Engineer: The target is a PID domain-containing protein from Euteleosteomorpha, possibly just one domain of it, and the binder is a 67-residue minibinder.

Target sequence: MPENWTDTRETLLEGMVFQLKYLGVTLVEQPKGEELSAAAVKRIVATAKASGKKLQKVTLKVSPRGIILYDYASNQLIENISIYRISYCTADKMHDKVFAYIAQSQQNETLECHAYLCTKRKVAQAVTLTVAQAFRVAFEFWQAAKEGTHGHPG

Starting binder: SEEEEFRQRLEEIFDEIDELFEELARALAREDENSEGPAEEAEELIQRLLELYQEVFSEFFRFFLRQ

This is the structural model for those sequences.
Amino acid sequence: MPENWTDTRETLLEGMVFQLKYLGVTLVEQPKGEELSAAAVKRIVATAKASGKKLQKVTLKVSPRGIILYDYASNQLIENISIYRISYCTADKMHDKVFAYIAQSQQNETLECHAYLCTKRKVAQAVTLTVAQAFRVAFEFWQAAKEGTHGHPG
Amino acid sequence: SEEEEFRQRLEEIFDEIDELFEELARALAREDENSEGPAEEAEELIQRLLELYQEVFSEFFRFFLRQ
């Protein structure tokens, strides 16, 4: 029952947090695509396994402004990814505990796929839906701002 | 205009998304009443929602990252 949308919206405005493990990043040549993201996730997972290192625990915070990452142990800011730089977000079908997104780098406009390991498939789906709802709230804010500035033609 | 096209496309997508959430709510209500109801129906609706949101991501990126 969608009666929880108001509660979800309020929580999202404050920022919904998830405790995930960072798998890594790889470059991609296109801003979206299931096959592209699946291939990127496969490369990231293979690299992480080959390294043998423990995955970094992170707090991933989702709000209508985008995704903020903190190191779990130190609570130090790792990165702030504006929602306008995120072009694709998915729960991977092959590695179904993996949440991933494609974002344009702020520094050089390259496209990067970032992947995170969740504890369960349903968590990966929940993170993806939460990011999706963040886009809905951002759209609502954009619409409200346009109404508030009505009558100012370019 | 580009803004009007963006707004119209997003409103249409979100209307479809709203319909899917209503369908999901009904599926979850049947599951609660039957306890062994169609969890598969709810999963399929979640997958449909995720696919529609791919269009939202694409439209946002196209509109806001244009020069």

Where does the binder sit?

Analyst: Its first helix lies along the target's helical stretch from R136 to K146. Its second covers R121 to W142 and reaches the strand containing S87, Y88 and C89. Every structure and change in binding here comes from computation, not measurement.

Engineer: Round one makes F6Q in the first helix, where F6 rests on the target's F139 and W142, and Q54Y in the second, where Q54 touches Y88 and hydrogen-bonds to the C89 backbone. Does binding get worse or better?

Analyst: Much worse, the prediction says, so the start remains the baseline. The variant has no reliable placement. Lost aromatic packing or a bulky tyrosine against the strand could be responsible.

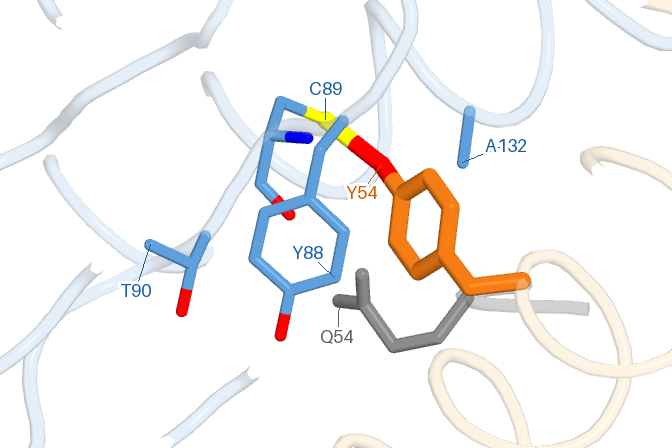
Q54Y beside the target's Y88, C89 and T90, with the old side chain gray, the new one orange and target residues blue. Each close-up shows one of several predicted models, with close polar atoms joined by dashes; some don't hold up in repeat predictions, and the text doesn't count them.

Engineer: The binder's E11 touches the target's F139 and hydrogen-bonds to Q143, while its F57 lies against Y88, C89, A132 and F135. Do E11R and F57Y weaken the interaction?

Analyst: No, the predicted interaction is essentially unaffected, and neither is kept. R11 only grazes F139, and Y57 retains phenylalanine's contacts except Y88. The similar ring probably fills much the same space.

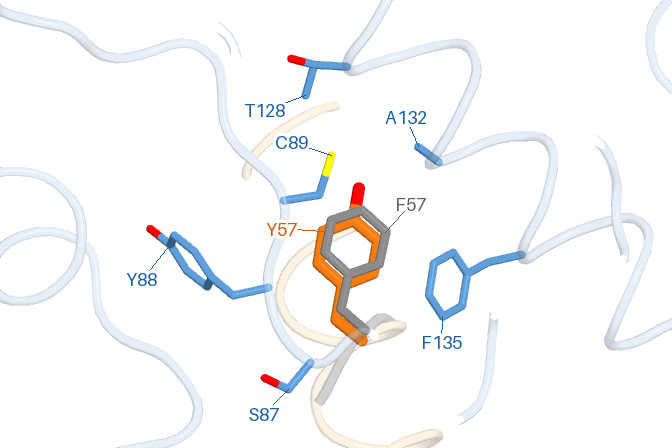
F57Y among the target's Y88, C89, A132 and F135.

Engineer: Next come F6H, at the ring against the target's F139 and W142, and I17L, at a first-helix residue just brushing R136. Is this predicted to be the better binder?

Analyst: No, predicted far worse, with no dependable pose, so both are dropped. Both polar replacements for F6 fare badly, suggesting a need for hydrophobic packing, though neither comes alone.

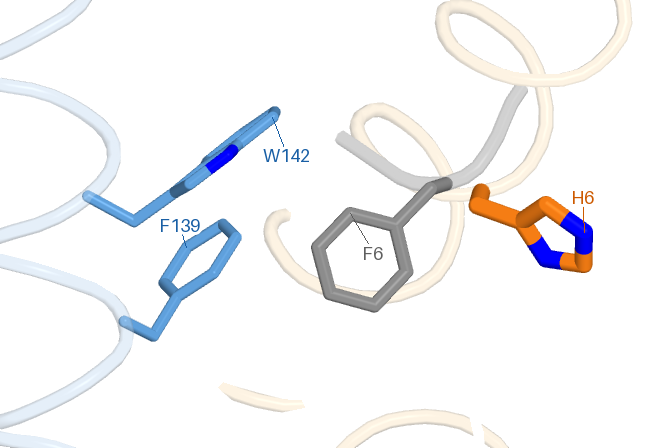
F6H, overlaid on the earlier design's pose, near the target's F139 and W142.

Engineer: In the first helix, E3 touches the target's W142 and forms a salt bridge with K146, and L10 sits on F139. How would E3D and L10M change engagement?

Analyst: They strengthen predicted engagement and enter the baseline. D3 and M10 keep the same partners, so the contacts don't explain the gain.

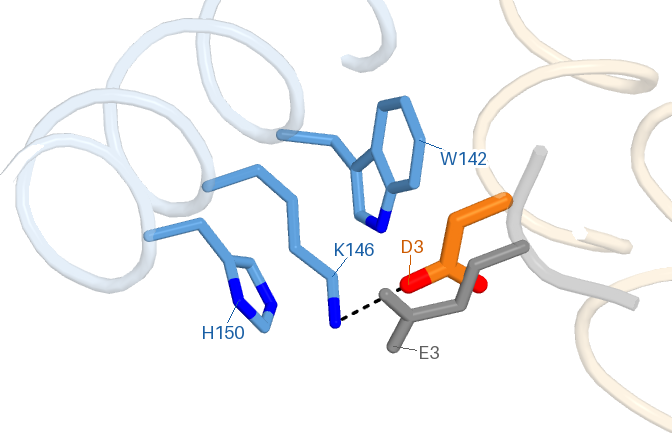
E3D beside the target's W142 and K146.

Engineer: On the second helix, F60 nestles among the target's Y84, F135, A138 and F139, and F61 meets P31 and S87. Are F60Y and F61Q likely to make the binder stickier?

Analyst: No, likely far less sticky, and the baseline stands. No trustworthy pose emerges. Burying a hydroxyl at 60 may be costly, as may losing the ring at 61.

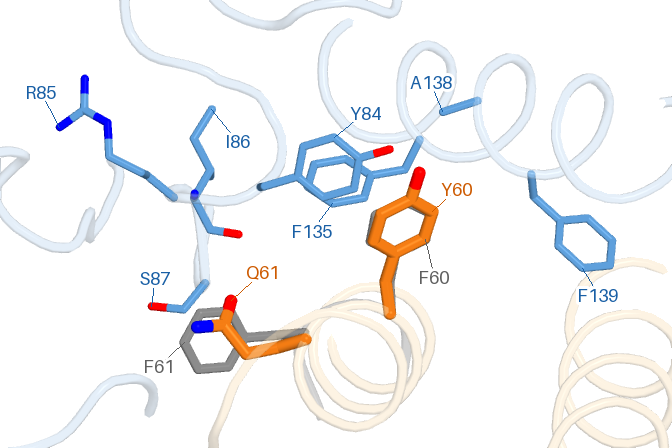
F60Y and F61Q near the target's Y84, S87, F135 and F139.

Engineer: The binder's F14 lies on the target's R136 and F139. Its E43, in the second helix, pairs with R121 and hydrogen-bonds to Q125. Worse or better with F14N and E43V?

Analyst: Much worse, most likely, so neither stays. N14 hydrogen-bonds to R136 but leaves F139, V43 has no lasting contact, and the binder's L50 comes off T128 and L129. The new bond apparently cannot repay the lost packing and salt bridge.

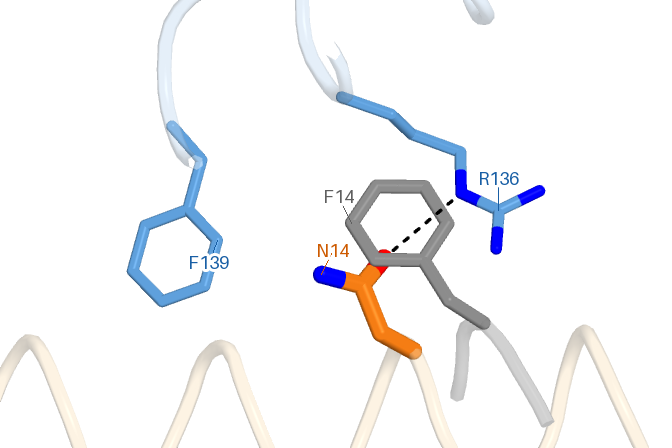
F14N beside the target's R136 and F139.

Engineer: Do D3W and F64L weaken the interaction? D3 touches the target's W142 and pairs with K146, and F64, late in the second helix, touches Y84 and W142.

Analyst: Yes, they weaken it greatly in the prediction and are discarded. L64 keeps its partners. W3 lies on W142, Q143 and K146 without the salt bridge, while the binder's R7 and E11 lose their contacts. Tryptophan's bulk may displace the first helix.

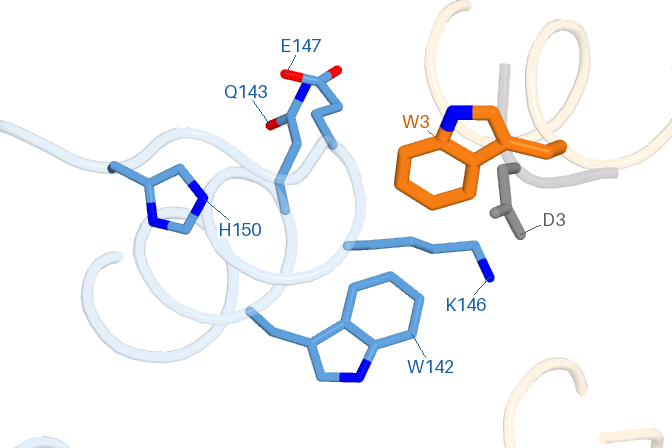
W142, Q143 and K146 of the target around D3W.

Engineer: Is E11N with F64A predicted to bind better? E11 meets the target's F139 and Q143, and F64 meets Y84 and W142.

Analyst: No, predicted worse, so the baseline holds. N11 stays on F139 but loses the Q143 hydrogen bond, and A64 reaches only Y84. Either loss might matter.

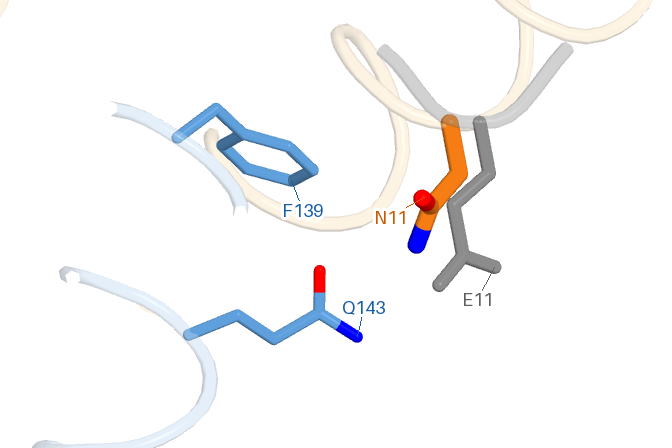
E11N beside the target's F139 and Q143.

Engineer: How would F57T alone change engagement? That ring lies against the target's Y88, C89, A132 and F135.

Analyst: It strengthens modelled engagement and joins the baseline. T57 touches I86, S87, Y88 and F135, although the binder's S58 lets go of K32 and its F60 of F139. A smaller side chain may let the helix settle closer to the strand.

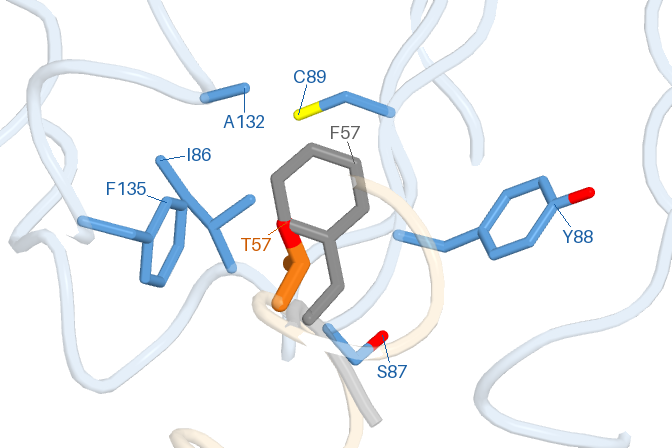
F57T among the target's I86, S87, Y88 and F135.

Engineer: The binder's F14 still covers the target's R136 and F139, and its F61 now lies along R85, I86 and S87. Are F14Q and F61A likely to make it stickier?

Analyst: No, likely much less sticky, and both are set aside. Q14 keeps its partners, but A61 holds only S87, and the binder's Q54 loses its bond to the C89 backbone. Removing the rings probably leaves too little buried surface.

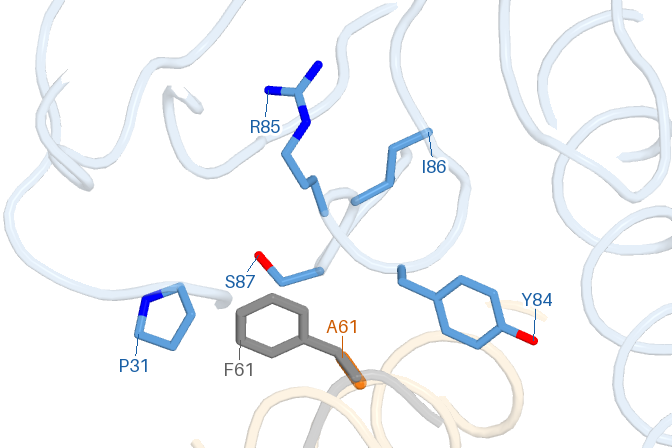
F61A near the target's R85, I86 and S87.

Engineer: Now F14V removes the ring on the target's R136 and F139, and Y53R replaces a second-helix tyrosine on L129, A132 and Q133. Worse or better?

Analyst: Worse, most likely, leaving the baseline as it is. V14 loses F139. R53 pairs with E34 and hydrogen-bonds to Y88, T90 and the C89 backbone, but the binder's Q54 gives up its bonds to Y88 and C89. Arginine may largely be taking a neighbour's partners.

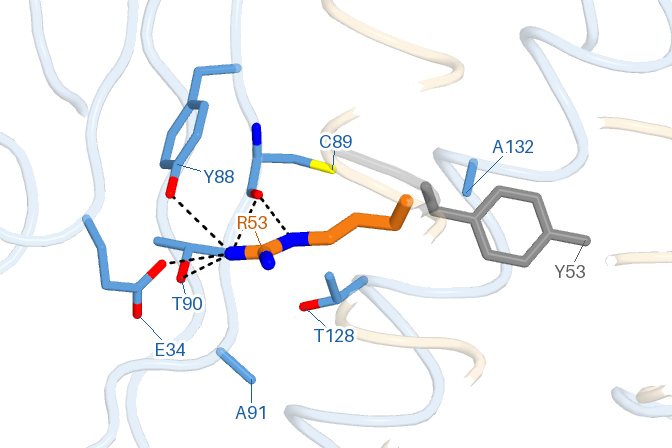
Y53R with the target's E34, Y88, C89 and T90.

Engineer: Do Y53A and F64A weaken the interaction? Y53 rests on the target's L129, A132 and Q133, and F64 on Y84 and W142.

Analyst: No, the predicted interaction tightens, making this the baseline. A53 barely reaches the target and A64 touches only Y84, but the binder's F21 gains L129 and its L50 gains A91 and Q125. Less bulk may let the helices seat better. F64A also appears in an earlier, poorer variant, so its own effect is unclear.

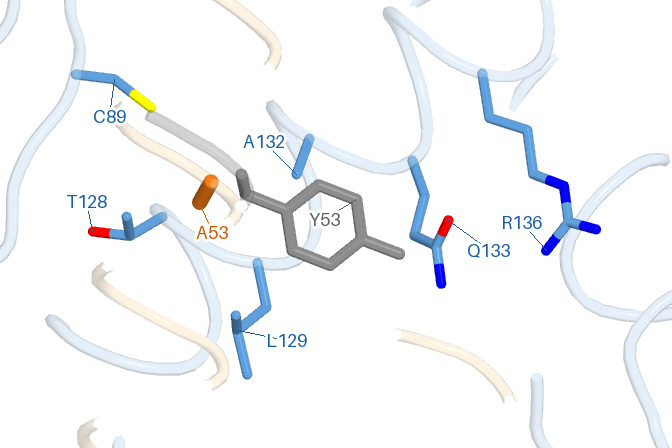
Y53A near the target's C89, T128, L129 and A132.

Engineer: The binder's R48, in the second helix, has no persistent contact, while its F61 now touches the target's P31, R85, I86, S87 and Q104. Is R48Q with F61Y predicted to bind better?

Analyst: No, predicted comparable, and neither is adopted. Q48 stays clear of the target, while Y61 keeps the ring's partners and hydrogen-bonds to Q104. That site seems to have room for a hydroxyl.

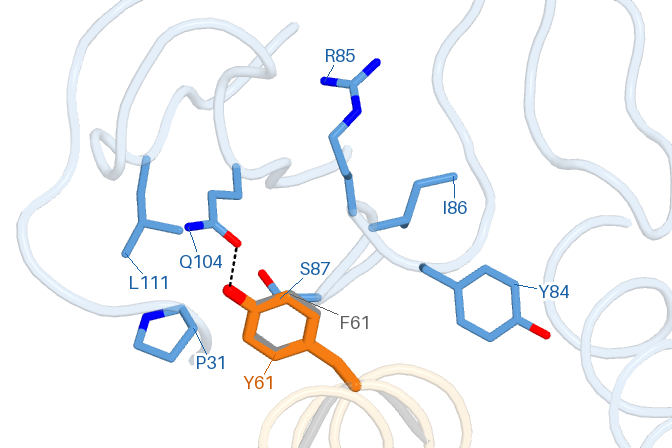
F61Y among the target's P31, R85, I86, S87 and Q104.

Engineer: How would E44S change engagement? This second-helix glutamate makes no regular contact with the target.

Analyst: It leaves predicted engagement about unchanged and isn't kept. S44 makes none either, which probably explains the indifference, although the binder's F60 slips off the target's F139.

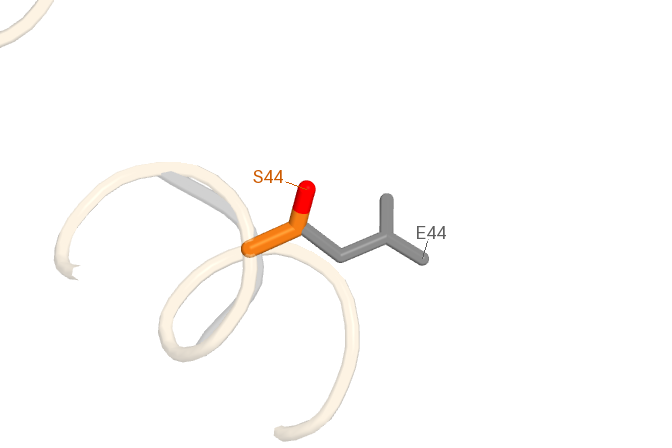
E44S, with no target residue close enough to draw.

Engineer: Are E43D and F61Y likely to make the binder stickier? E43 pairs with the target's R121, and F61 spans P31, R85 to S87, and Q104.

Analyst: No, likely about the same, so the baseline stays. The shorter D43 scarcely reaches R121, and Y61 again bonds to Q104. Since F61Y also changes little alongside R48Q, this salt bridge may contribute only modestly.

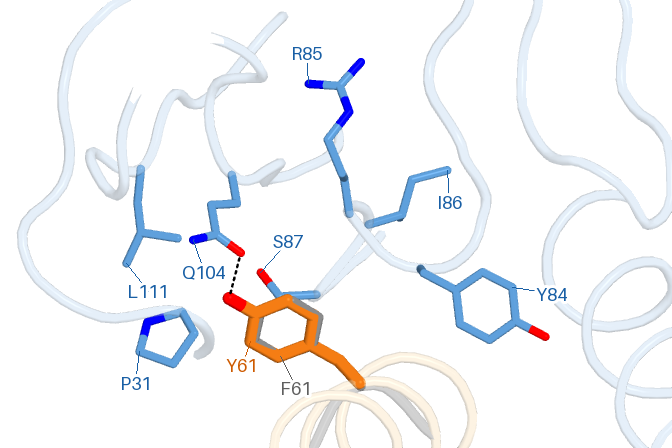
F61Y beside the target's P31, S87 and Q104.

Engineer: The binder's F14 rests on the target's R136 and F139, and its Q54 now hydrogen-bonds to E34, Y88 and T90. Worse or better with F14Y and Q54K?

Analyst: Most likely neither, and they aren't carried forward. Y14 leaves F139 but stays on R136 and gains backbone hydrogen bonding around A132. K54 touches Y88 and pairs with E34, while the binder's E51 pairs with K93 but nears the like-charged E34. Gains and losses plausibly cancel.

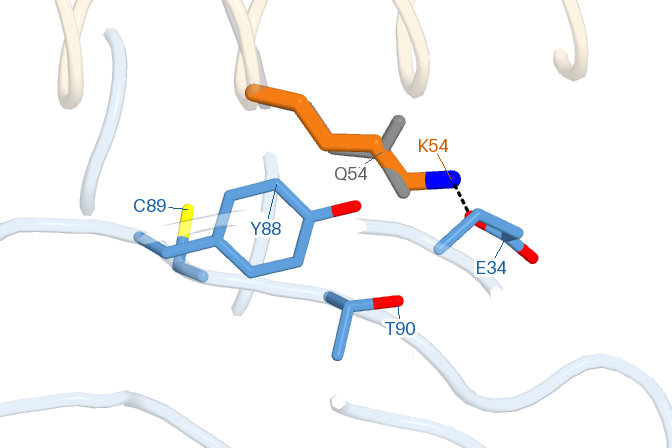
Q54K with the target's E34, Y88 and T90.

Engineer: Do F61R and F63S weaken the interaction? F61 covers the target's P31, R85 to S87, and Q104, and its helix neighbour F63 leans on W142.

Analyst: Yes, the predicted weakening is large, and both are dropped. R61 hydrogen-bonds to Q104 and the Y84 backbone but packs only against S87, and S63 loses W142. Polar bonds seem a poor substitute for those rings.

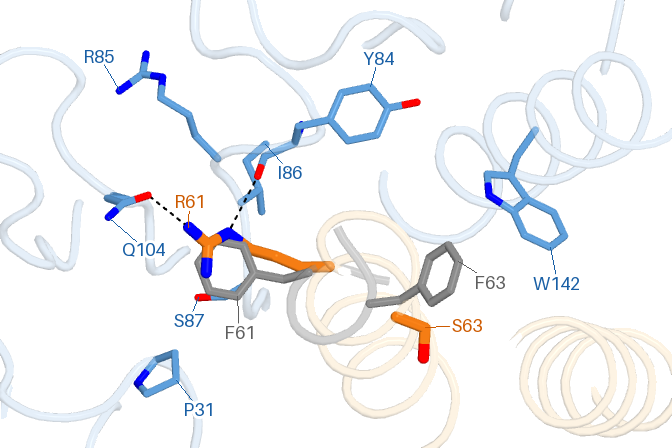
F61R and F63S near the target's Y84, S87, Q104 and W142.

Engineer: Which design is best overall?

Analyst: The one from round twelve, carrying E3D, L10M, Y53A, F57T and F64A. It is predicted to bind far better than the start, with a confidently modelled interface.

Its sequence is: SEDEEFRQRMEEIFDEIDELFEELARALAREDENSEGPAEEAEELIQRLLELAQEVTSEFFRFALRQ

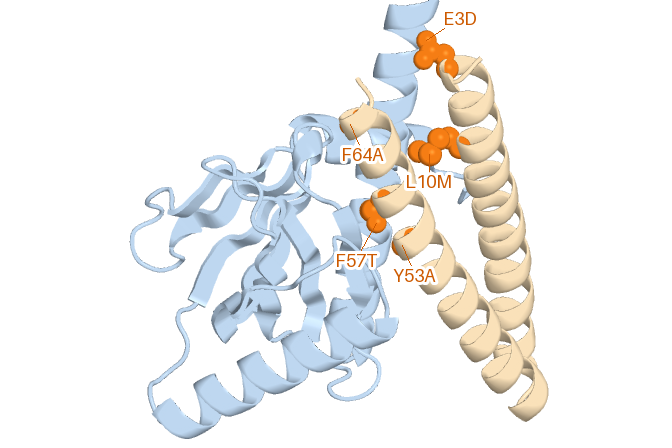
The final complex, with the target pale blue, the binder pale orange and side chains that differ from the start as orange spheres.

Engineer: What does this target want from a binder?

Analyst: The predictions favor hydrophobic cover for the target's F135, F139 and W142, supplied by the binder's F6, M10, F60 and F63. They favor rings at binder positions 14, against R136, and 61, against R85 to S87, with tyrosine tolerated at both. Around that core, the binder's D3, D18 and E43 pair with the target's K146, R136 and R121, E11 bonds to Q143, and Q54 bonds to E34, Y88 and T90.

They also favor less bulk midway along the second helix: threonine at 57 and, less certainly, alanine at 53, with alanine acceptable at 64. They argue against tryptophan at 3, tyrosine at 54 or 60, and trading the rings at 6, 14, 61 or 63 for small or polar side chains. Those warnings all come from paired mutations, so the blame on any one position remains an inference.